The target is a LysR family transcriptional regulator from Bacillota, possibly a single domain of it.

Target sequence: MKAGYSLWIKSDDGTKVFGQGPYRLLVLVDKLGSLNKAASEMGMAYSKALNILKNAERELKIELLEREIGGVKGGGSKLTQEAKDLMEKYERFRNDAAEEIERIYEKYFA

Starting antibody Fv, with the heavy chain (HC) and light chain (LC) each numbered sequentially: VH: EVQLQQSGPELVKPGASVKISCKASGYTFTDSYMNWMKQSPEKSLEWIGEIDAENGKTTDNQKFKAKATLTVDKSSSTAYMQLKSLTSEDSAVYYCARRGYDYWGQGTSVTVSS VL: DIVLTQSPASLAVSLGQRATISCRASESLTKVGLNLLQWYQQKPGQPPKVLIYAAKALESGVPARFSGSGSGTDFSLNIHPVEEDDIAMYFCQQTLKDPVTFGGGTKLEIK

Predicted starting complex, target first:
Amino acid sequence: MKAGYSLWIKSDDGTKVFGQGPYRLLVLVDKLGSLNKAASEMGMAYSKALNILKNAERELKIELLEREIGGVKGGGSKLTQEAKDLMEKYERFRNDAAEEIERIYEKYFA
Amino acid sequence: EVQLQQSGPELVKPGASVKISCKASGYTFTDSYMNWMKQSPEKSLEWIGEIDAENGKTTDNQKFKAKATLTVDKSSSTAYMQLKSLTSEDSAVYYCARRGYDYWGQGTSVTVSS
Amino acid sequence: DIVLTQSPASLAVSLGQRATISCRASESLTKVGLNLLQWYQQKPGQPPKVLIYAAKALESGVPARFSGSGSGTDFSLNIHPVEEDDIAMYFCQQTLKDPVTFGGGTKLEIK
């Protein structure tokens, strides 16, 4: 048995800003070089994927993708350094949280 | 249409250097990264490294760091790989591919013979 | 370095039958529920051509008779039905960690 949970960064008004979904999307953009392929792999429309990233950009006040999104046919998508920094921080946050949640779970249920 | 056109075959002597080019078209070159791979006749593909087409920063496979130097020329949308101090172990076909690996160059055969 | 072990090294299949190629990774290729493994076809004298990305996603223009499956450390490429055009080498590739690594390849032939 293990602890189950969902982890999100929220704004002060409770709006989800960044979490596993947006993080997965950025991982795919980084590895595939294409927001369109990333969206397709996650089972969502391109416009939805773009809105998710734009919402995170707005709330965090950073840019996540280099240049215009939806460039010429055959074009790629490239993460900004700010996006890479955010992903690194989120990954460490998620890993540390997972360790502590599992330790707390074992304290009460093991 | 995305296309990666590599320079032609090289026949060189041991100790020489060679510079392979990979010219990109059909997409914005600086919006991506260029990868380089080695394929020797009896071995699988090996990743040499990757270069950011905008700023020239590289991520190198440590195995090839002393052998290969990756560069880009943004004005010509061309990536380059220089192989130095060539030995018979460097005889292979070398490929470029953009990140995502959806498009590859046609390959450049390098033959090192004494 | 993440080692990818393909099996079999060589496979002979009759036309219309099923070919299954295995790729086993020395450590999990799963990151946040994503499997960062790709499958390639390479015909003689040609560069590799991506068939499958993210373990299961079919690349545009690739016939539906190709499919990928698996997660974690165990992945498979399935070709059904096998056609003459499928005679080639097949490779898996991981992009989770640098250095990017490839499997040793599987040669597919028609009986």

Every structure here is a prediction, and every verdict on binding is computed from it rather than measured.

## HC Asp31 and Arg99

What happens with HC D31H and R99Y? Asp31 in CDR-H1 forms a salt bridge with target Arg67, and Arg99 in CDR-H3 forms one with target Asp30. The variant scores far below the starting design, and the model cannot place it reliably. Losing charge pairing is a plausible cause, though the two substitutions cannot be separated.

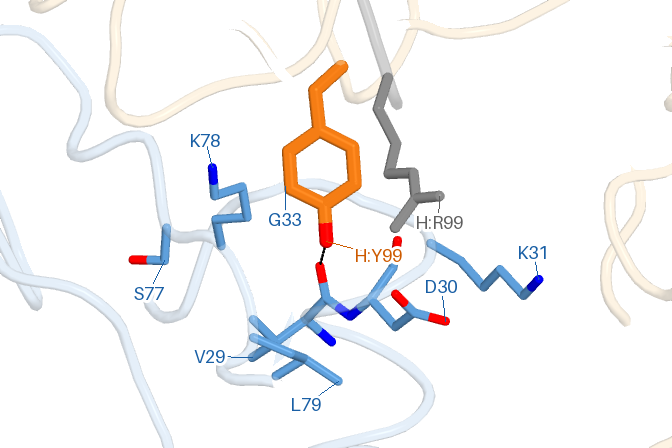
HC R99Y near target Asp30 and Lys31, with the old side chain gray, the new one orange and the target blue. The close-ups each come from a single predicted structure, whose polar contacts are dashed; the discussion ignores those that don't recur across predictions.

## HC Tyr33 and LC Lys31

How do HC Y33S and LC K31Y fare? Tyr33 rests against target Lys78 and hydrogen-bonds to Lys84. LC Lys31, in CDR-L1, lies on target Tyr23 and Val27 and pairs with Glu91. This is a much poorer predicted binder, with no dependable pose. Serine lacks tyrosine's reach, and tyrosine lacks lysine's charge, so either could contribute.

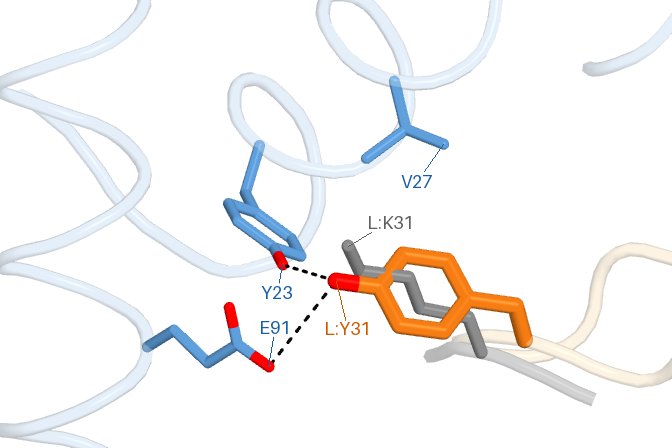
LC K31Y beside target Tyr23, Val27 and Glu91.

## HC Arg99 and LC Leu36

What about HC R99P with LC L36W? Arg99 holds target Asp30 by both side chain and backbone, while Leu36 leans on target Lys31. By the model, the variant is far less likely to bind, and its placement is uncertain. Proline cannot replace arginine's bonds, and tryptophan may crowd the space leucine fills.

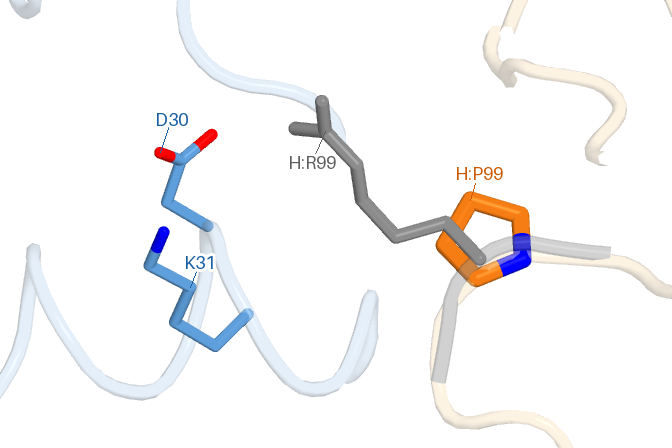
HC R99P by target Asp30 and Lys31, with the variant overlaid on the earlier pose.

## LC Ala54 and Glu59

How does CDR-L2 respond to LC A54H and E59F? Ala54 sits against target Glu41, and Glu59 forms a salt bridge with target Lys37. The pair ranks far worse, leaving no trustworthy complex. Histidine may be too large here, and phenylalanine offers the lysine no opposite charge.

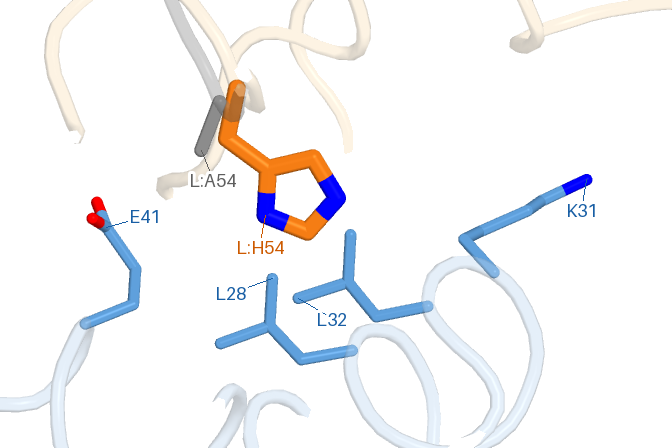
LC A54H near target Leu28, Lys31, Leu32 and Glu41, overlaid on the earlier pose.

## LC Gly33 and Gln38

What do LC G33D and Q38R do to CDR-L1? Gly33 only grazes target Arg24, as Gln38 does target Leu32. The variant falls far below the running best and finds no convincing pose. Such faint contacts do not explain why, though the loop may need glycine's flexibility.

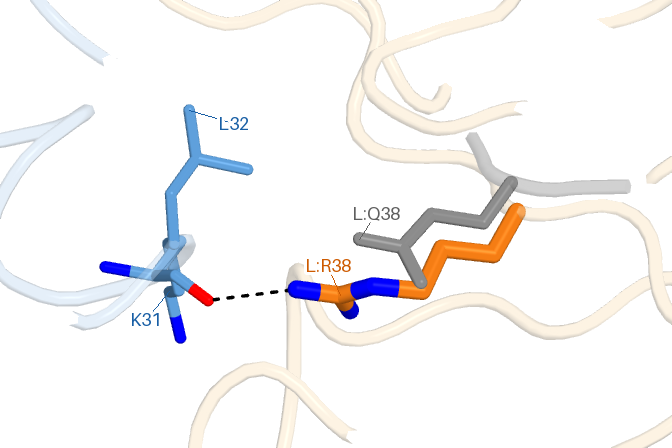
LC Q38R next to target Lys31 and Leu32.

## HC Gly26 and Gly100

What follows from HC G26L and G100S? Gly26 in CDR-H1 brushes target Lys73, and Gly100 in CDR-H3 brushes target Lys31 and Leu32. Predicted binding is much poorer, and the docking is unreliable. Glycine allows turns that other residues resist, so a loop may be strained.

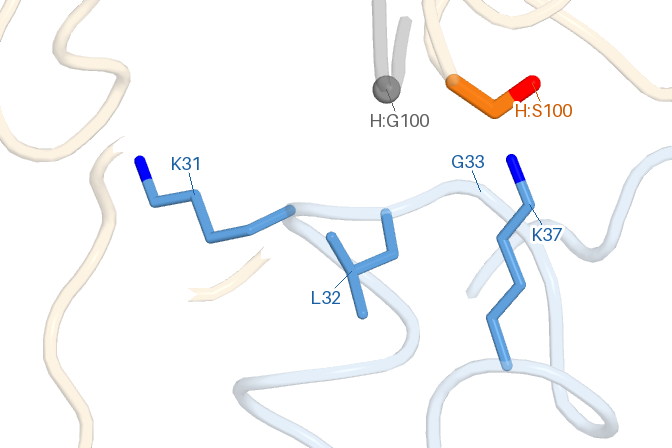
HC G100S near target Lys31, Leu32, Gly33 and Lys37.

## HC Asp52 and LC Leu96

Where do HC D52Q and LC L96Y lead? Asp52 in CDR-H2 pairs with target Lys78, while Leu96 in CDR-L3 just reaches target Lys31. The variant ranks far worse, with no clear arrangement on the target. Neutral glutamine cannot keep the salt bridge, although tyrosine's bulk could also matter.

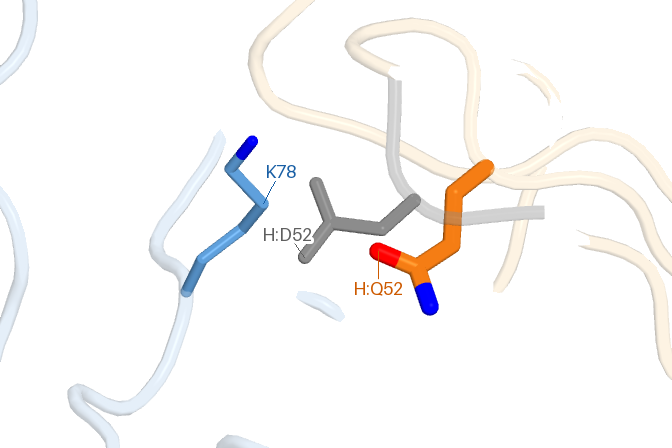
HC D52Q beside target Lys78.

## HC Tyr101 and LC Ala57

What comes of HC Y101F and LC A57Q? Tyr101 in CDR-H3 has no lasting target contact, and Ala57 in CDR-L2 skims target Glu41. The variant scores above the starting design and becomes the running best. Gln57 now lies against Glu41 and hydrogen-bonds to it, while Phe101 still makes no consistent contact. Glutamine's longer, polar side chain is the likelier explanation, though it is not tested alone.

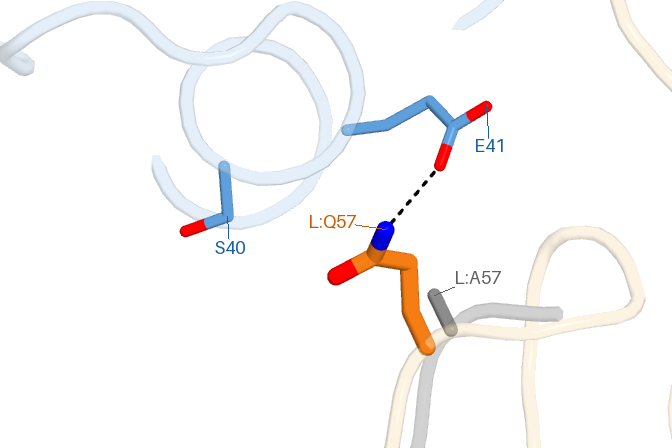
LC A57Q with target Ser40 and Glu41.

## LC Lys31 and Leu34

How do the aromatic substitutions LC K31Y and L34F compare? In the running best, LC Lys31 rests on target Val27, and Leu34 nestles among target Arg24, Val27 and Leu28. The variant ranks worse.

Tyr31 keeps Val27 and hydrogen-bonds to target Tyr23 and Glu91. Phe34 loses Val27 and reaches target Glu41 and Met42. Elsewhere, LC Val32 picks up Val27, and HC Asp31 comes close to the like-charged target Glu66. That repulsion or the altered packing may outweigh the new bonds.

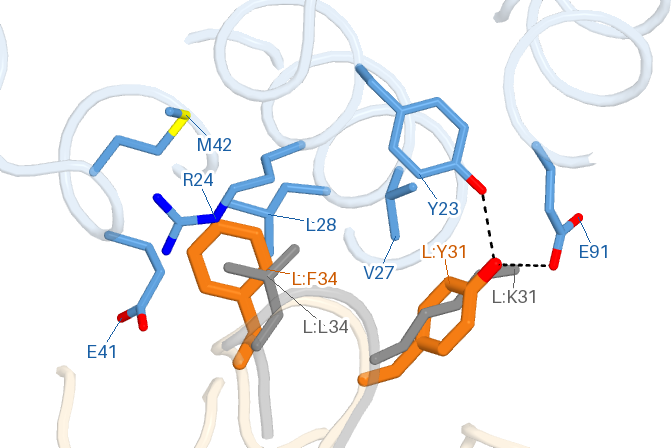
LC L34F and K31Y among target Tyr23, Arg24, Val27, Leu28, Glu41, Met42 and Glu91.

## HC Tyr33 and Gly100

What is the effect of HC Y33L and G100D? Tyr33 engages target Lys78 and Lys84, and Gly100 lightly touches target Lys31 and Leu32. The model finds this variant far less likely to bind and cannot settle its position. Leucine cannot supply tyrosine's hydrogen bond, and aspartate may not fit in glycine's place. Both positions have now figured in two large drops, always with a partner substitution.

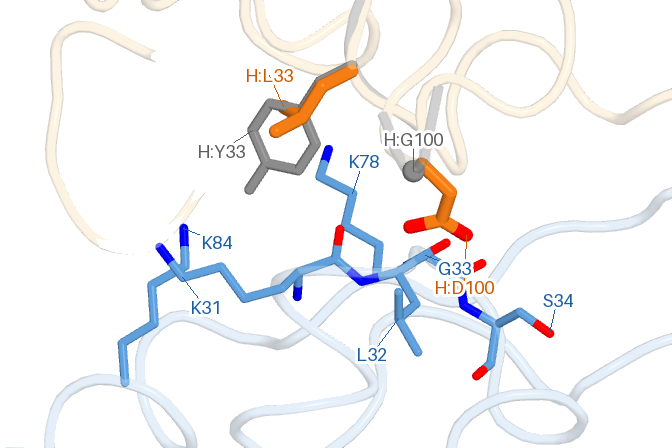
HC G100D and Y33L near target Lys31, Leu32, Lys78 and Lys84, overlaid on the earlier pose.

## HC Asp31 and LC Tyr53

Do HC D31N and LC Y53F make a difference? Asp31 now only brushes target Arg67, Ser77 and Lys78. Tyr53, a framework residue, lies against target Leu32 and Lys37. The variant scores about level with the running best, which stays in place. Asn31 hydrogen-bonds to the backbone of target Gly76, and Phe53 preserves the packing. Neither the acid's charge nor the tyrosine's hydroxyl appears essential here.

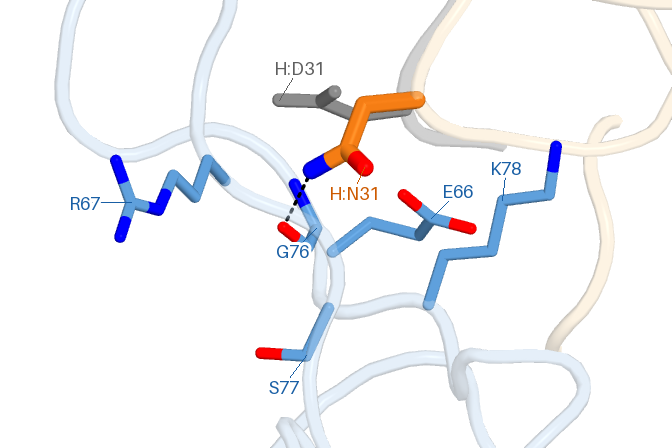
HC D31N near target Glu66, Arg67, Gly76, Ser77 and Lys78.

## HC Asp102 and LC Leu96

How does the model judge HC D102F with LC L96S? Asp102 in CDR-H3, initially paired with target Lys37, now makes only glancing contact with it, as Leu96 does with target Lys31. The result is a far poorer predicted binder without a credible pose. These light contacts leave the drop unexplained, though either residue may support its loop.

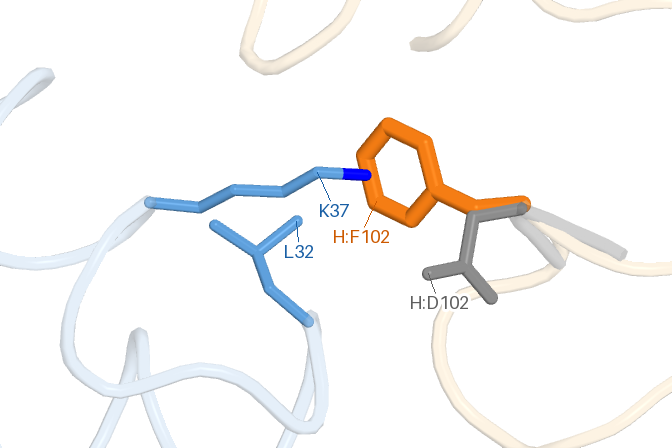
HC D102F by target Leu32 and Lys37, overlaid on the earlier pose.

## HC Tyr27 and LC Glu59

What changes with HC Y27T and LC E59D? Tyr27 in CDR-H1 grazes target Gly74 and Gly75, and Glu59 pairs with target Lys37. The variant scores below the running best. Asp59 keeps the salt bridge, while Thr27 has no regular target contact. The shorter acid may pair less comfortably, or CDR-H1 may miss the ring's support.

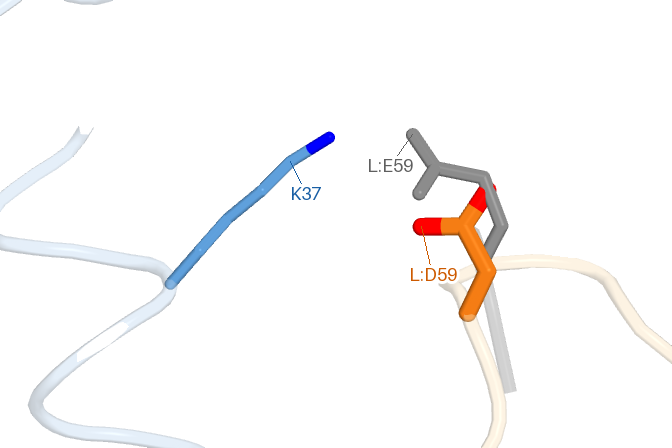
LC E59D facing target Lys37.

## HC Asp31 and LC Leu37

What do HC D31Y and LC L37V bring? Asp31 has only its faint contacts around target Arg67, and Leu37 in CDR-L1 has no persistent ones. The variant ranks better and takes over as the running best.

Tyr31 lies across target Glu66, Arg67 and Glu68, while Val37 stays out of steady contact. A broad, neutral ring probably suits this mixed-charge loop, though Val37 could help indirectly. The earlier drop with histidine here may owe more to its partner, R99Y.

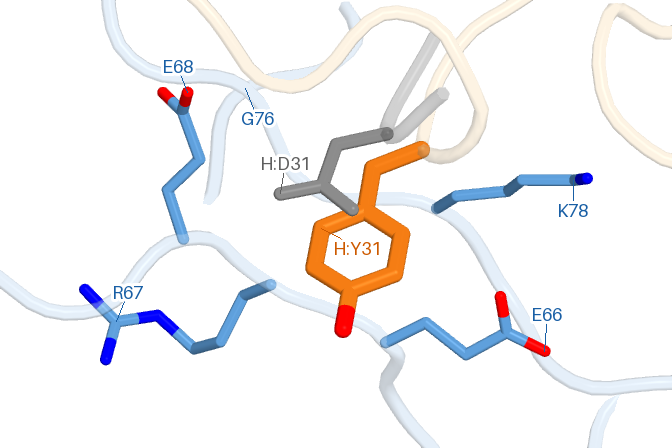
HC D31Y with target Glu66, Arg67, Glu68, Gly76 and Lys78.

## HC Ala53 and LC Thr95

How do HC A53P and LC T95I perform? Ala53 in CDR-H2 makes no stable target contact, and Thr95 in CDR-L3 hydrogen-bonds through its backbone to target Lys31. By the model, this variant is more likely to bind, and both substitutions are kept.

Ile95 packs against that lysine, and HC Tyr31 extends to target Gly76. Pro53 has no steady contact either. Isoleucine may suit the lysine's hydrocarbon stem, and proline may stiffen its loop, but their shares are unknown.

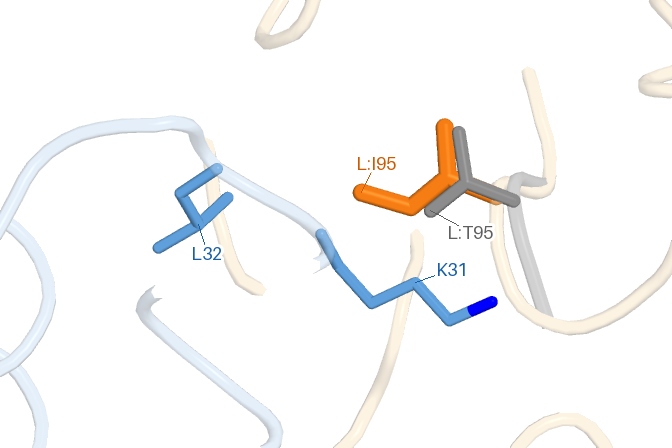
LC T95I against target Lys31 and Leu32.

## What the target wants

The best design overall carries HC D31Y, A53P and Y101F with LC L37V, A57Q and T95I. It ranks far better than the start and has a confidently predicted interface.

Final sequence: VH: EVQLQQSGPELVKPGASVKISCKASGYTFTYSYMNWMKQSPEKSLEWIGEIDPENGKTTDNQKFKAKATLTVDKSSSTAYMQLKSLTSEDSAVYYCARRGFDYWGQGTSVTVSS VL: DIVLTQSPASLAVSLGQRATISCRASESLTKVGLNLVQWYQQKPGQPPKVLIYAAKQLESGVPARFSGSGSGTDFSLNIHPVEEDDIAMYFCQQILKDPVTFGGGTKLEIK

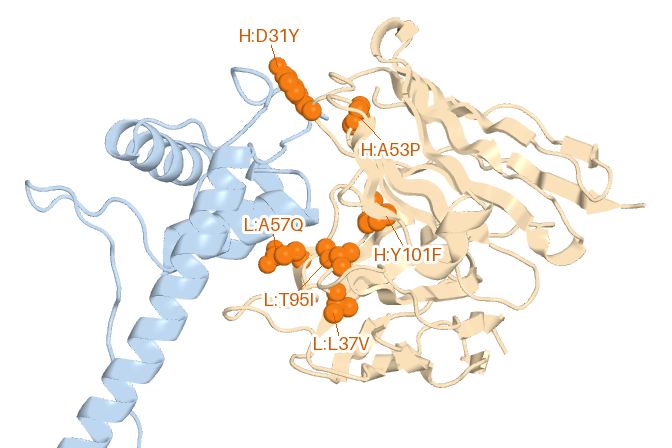
The final complex, with the target pale blue, the binder pale orange and side chains that differ from the start as orange spheres.

The predictions favor keeping opposite charges paired: HC Arg99 with target Asp30, HC Asp52 with target Lys78, and LC Glu59 with target Lys37. They also favor HC Tyr33, whose ring meets target Lys78 and whose hydroxyl can reach Lys84.

Around these, the preferred design places aliphatic LC Val32 and Leu34 on the target helix spanning Tyr23 to Leu28, and LC Leu36 and Ile95 against target Lys31. An aromatic ring at LC 53 covers target Leu32, another at HC 31 covers target Glu66 to Glu68, and a long hydrogen-bond donor at LC 57 reaches target Glu41.

The predictions discourage removing those salt bridges, replacing loop glycines, or adding bulk at LC 34, 36 and 54. They also counsel care with HC Tyr27, HC Asp102 and LC Leu96. Because every substitution comes with a partner, each of these preferences remains an inference.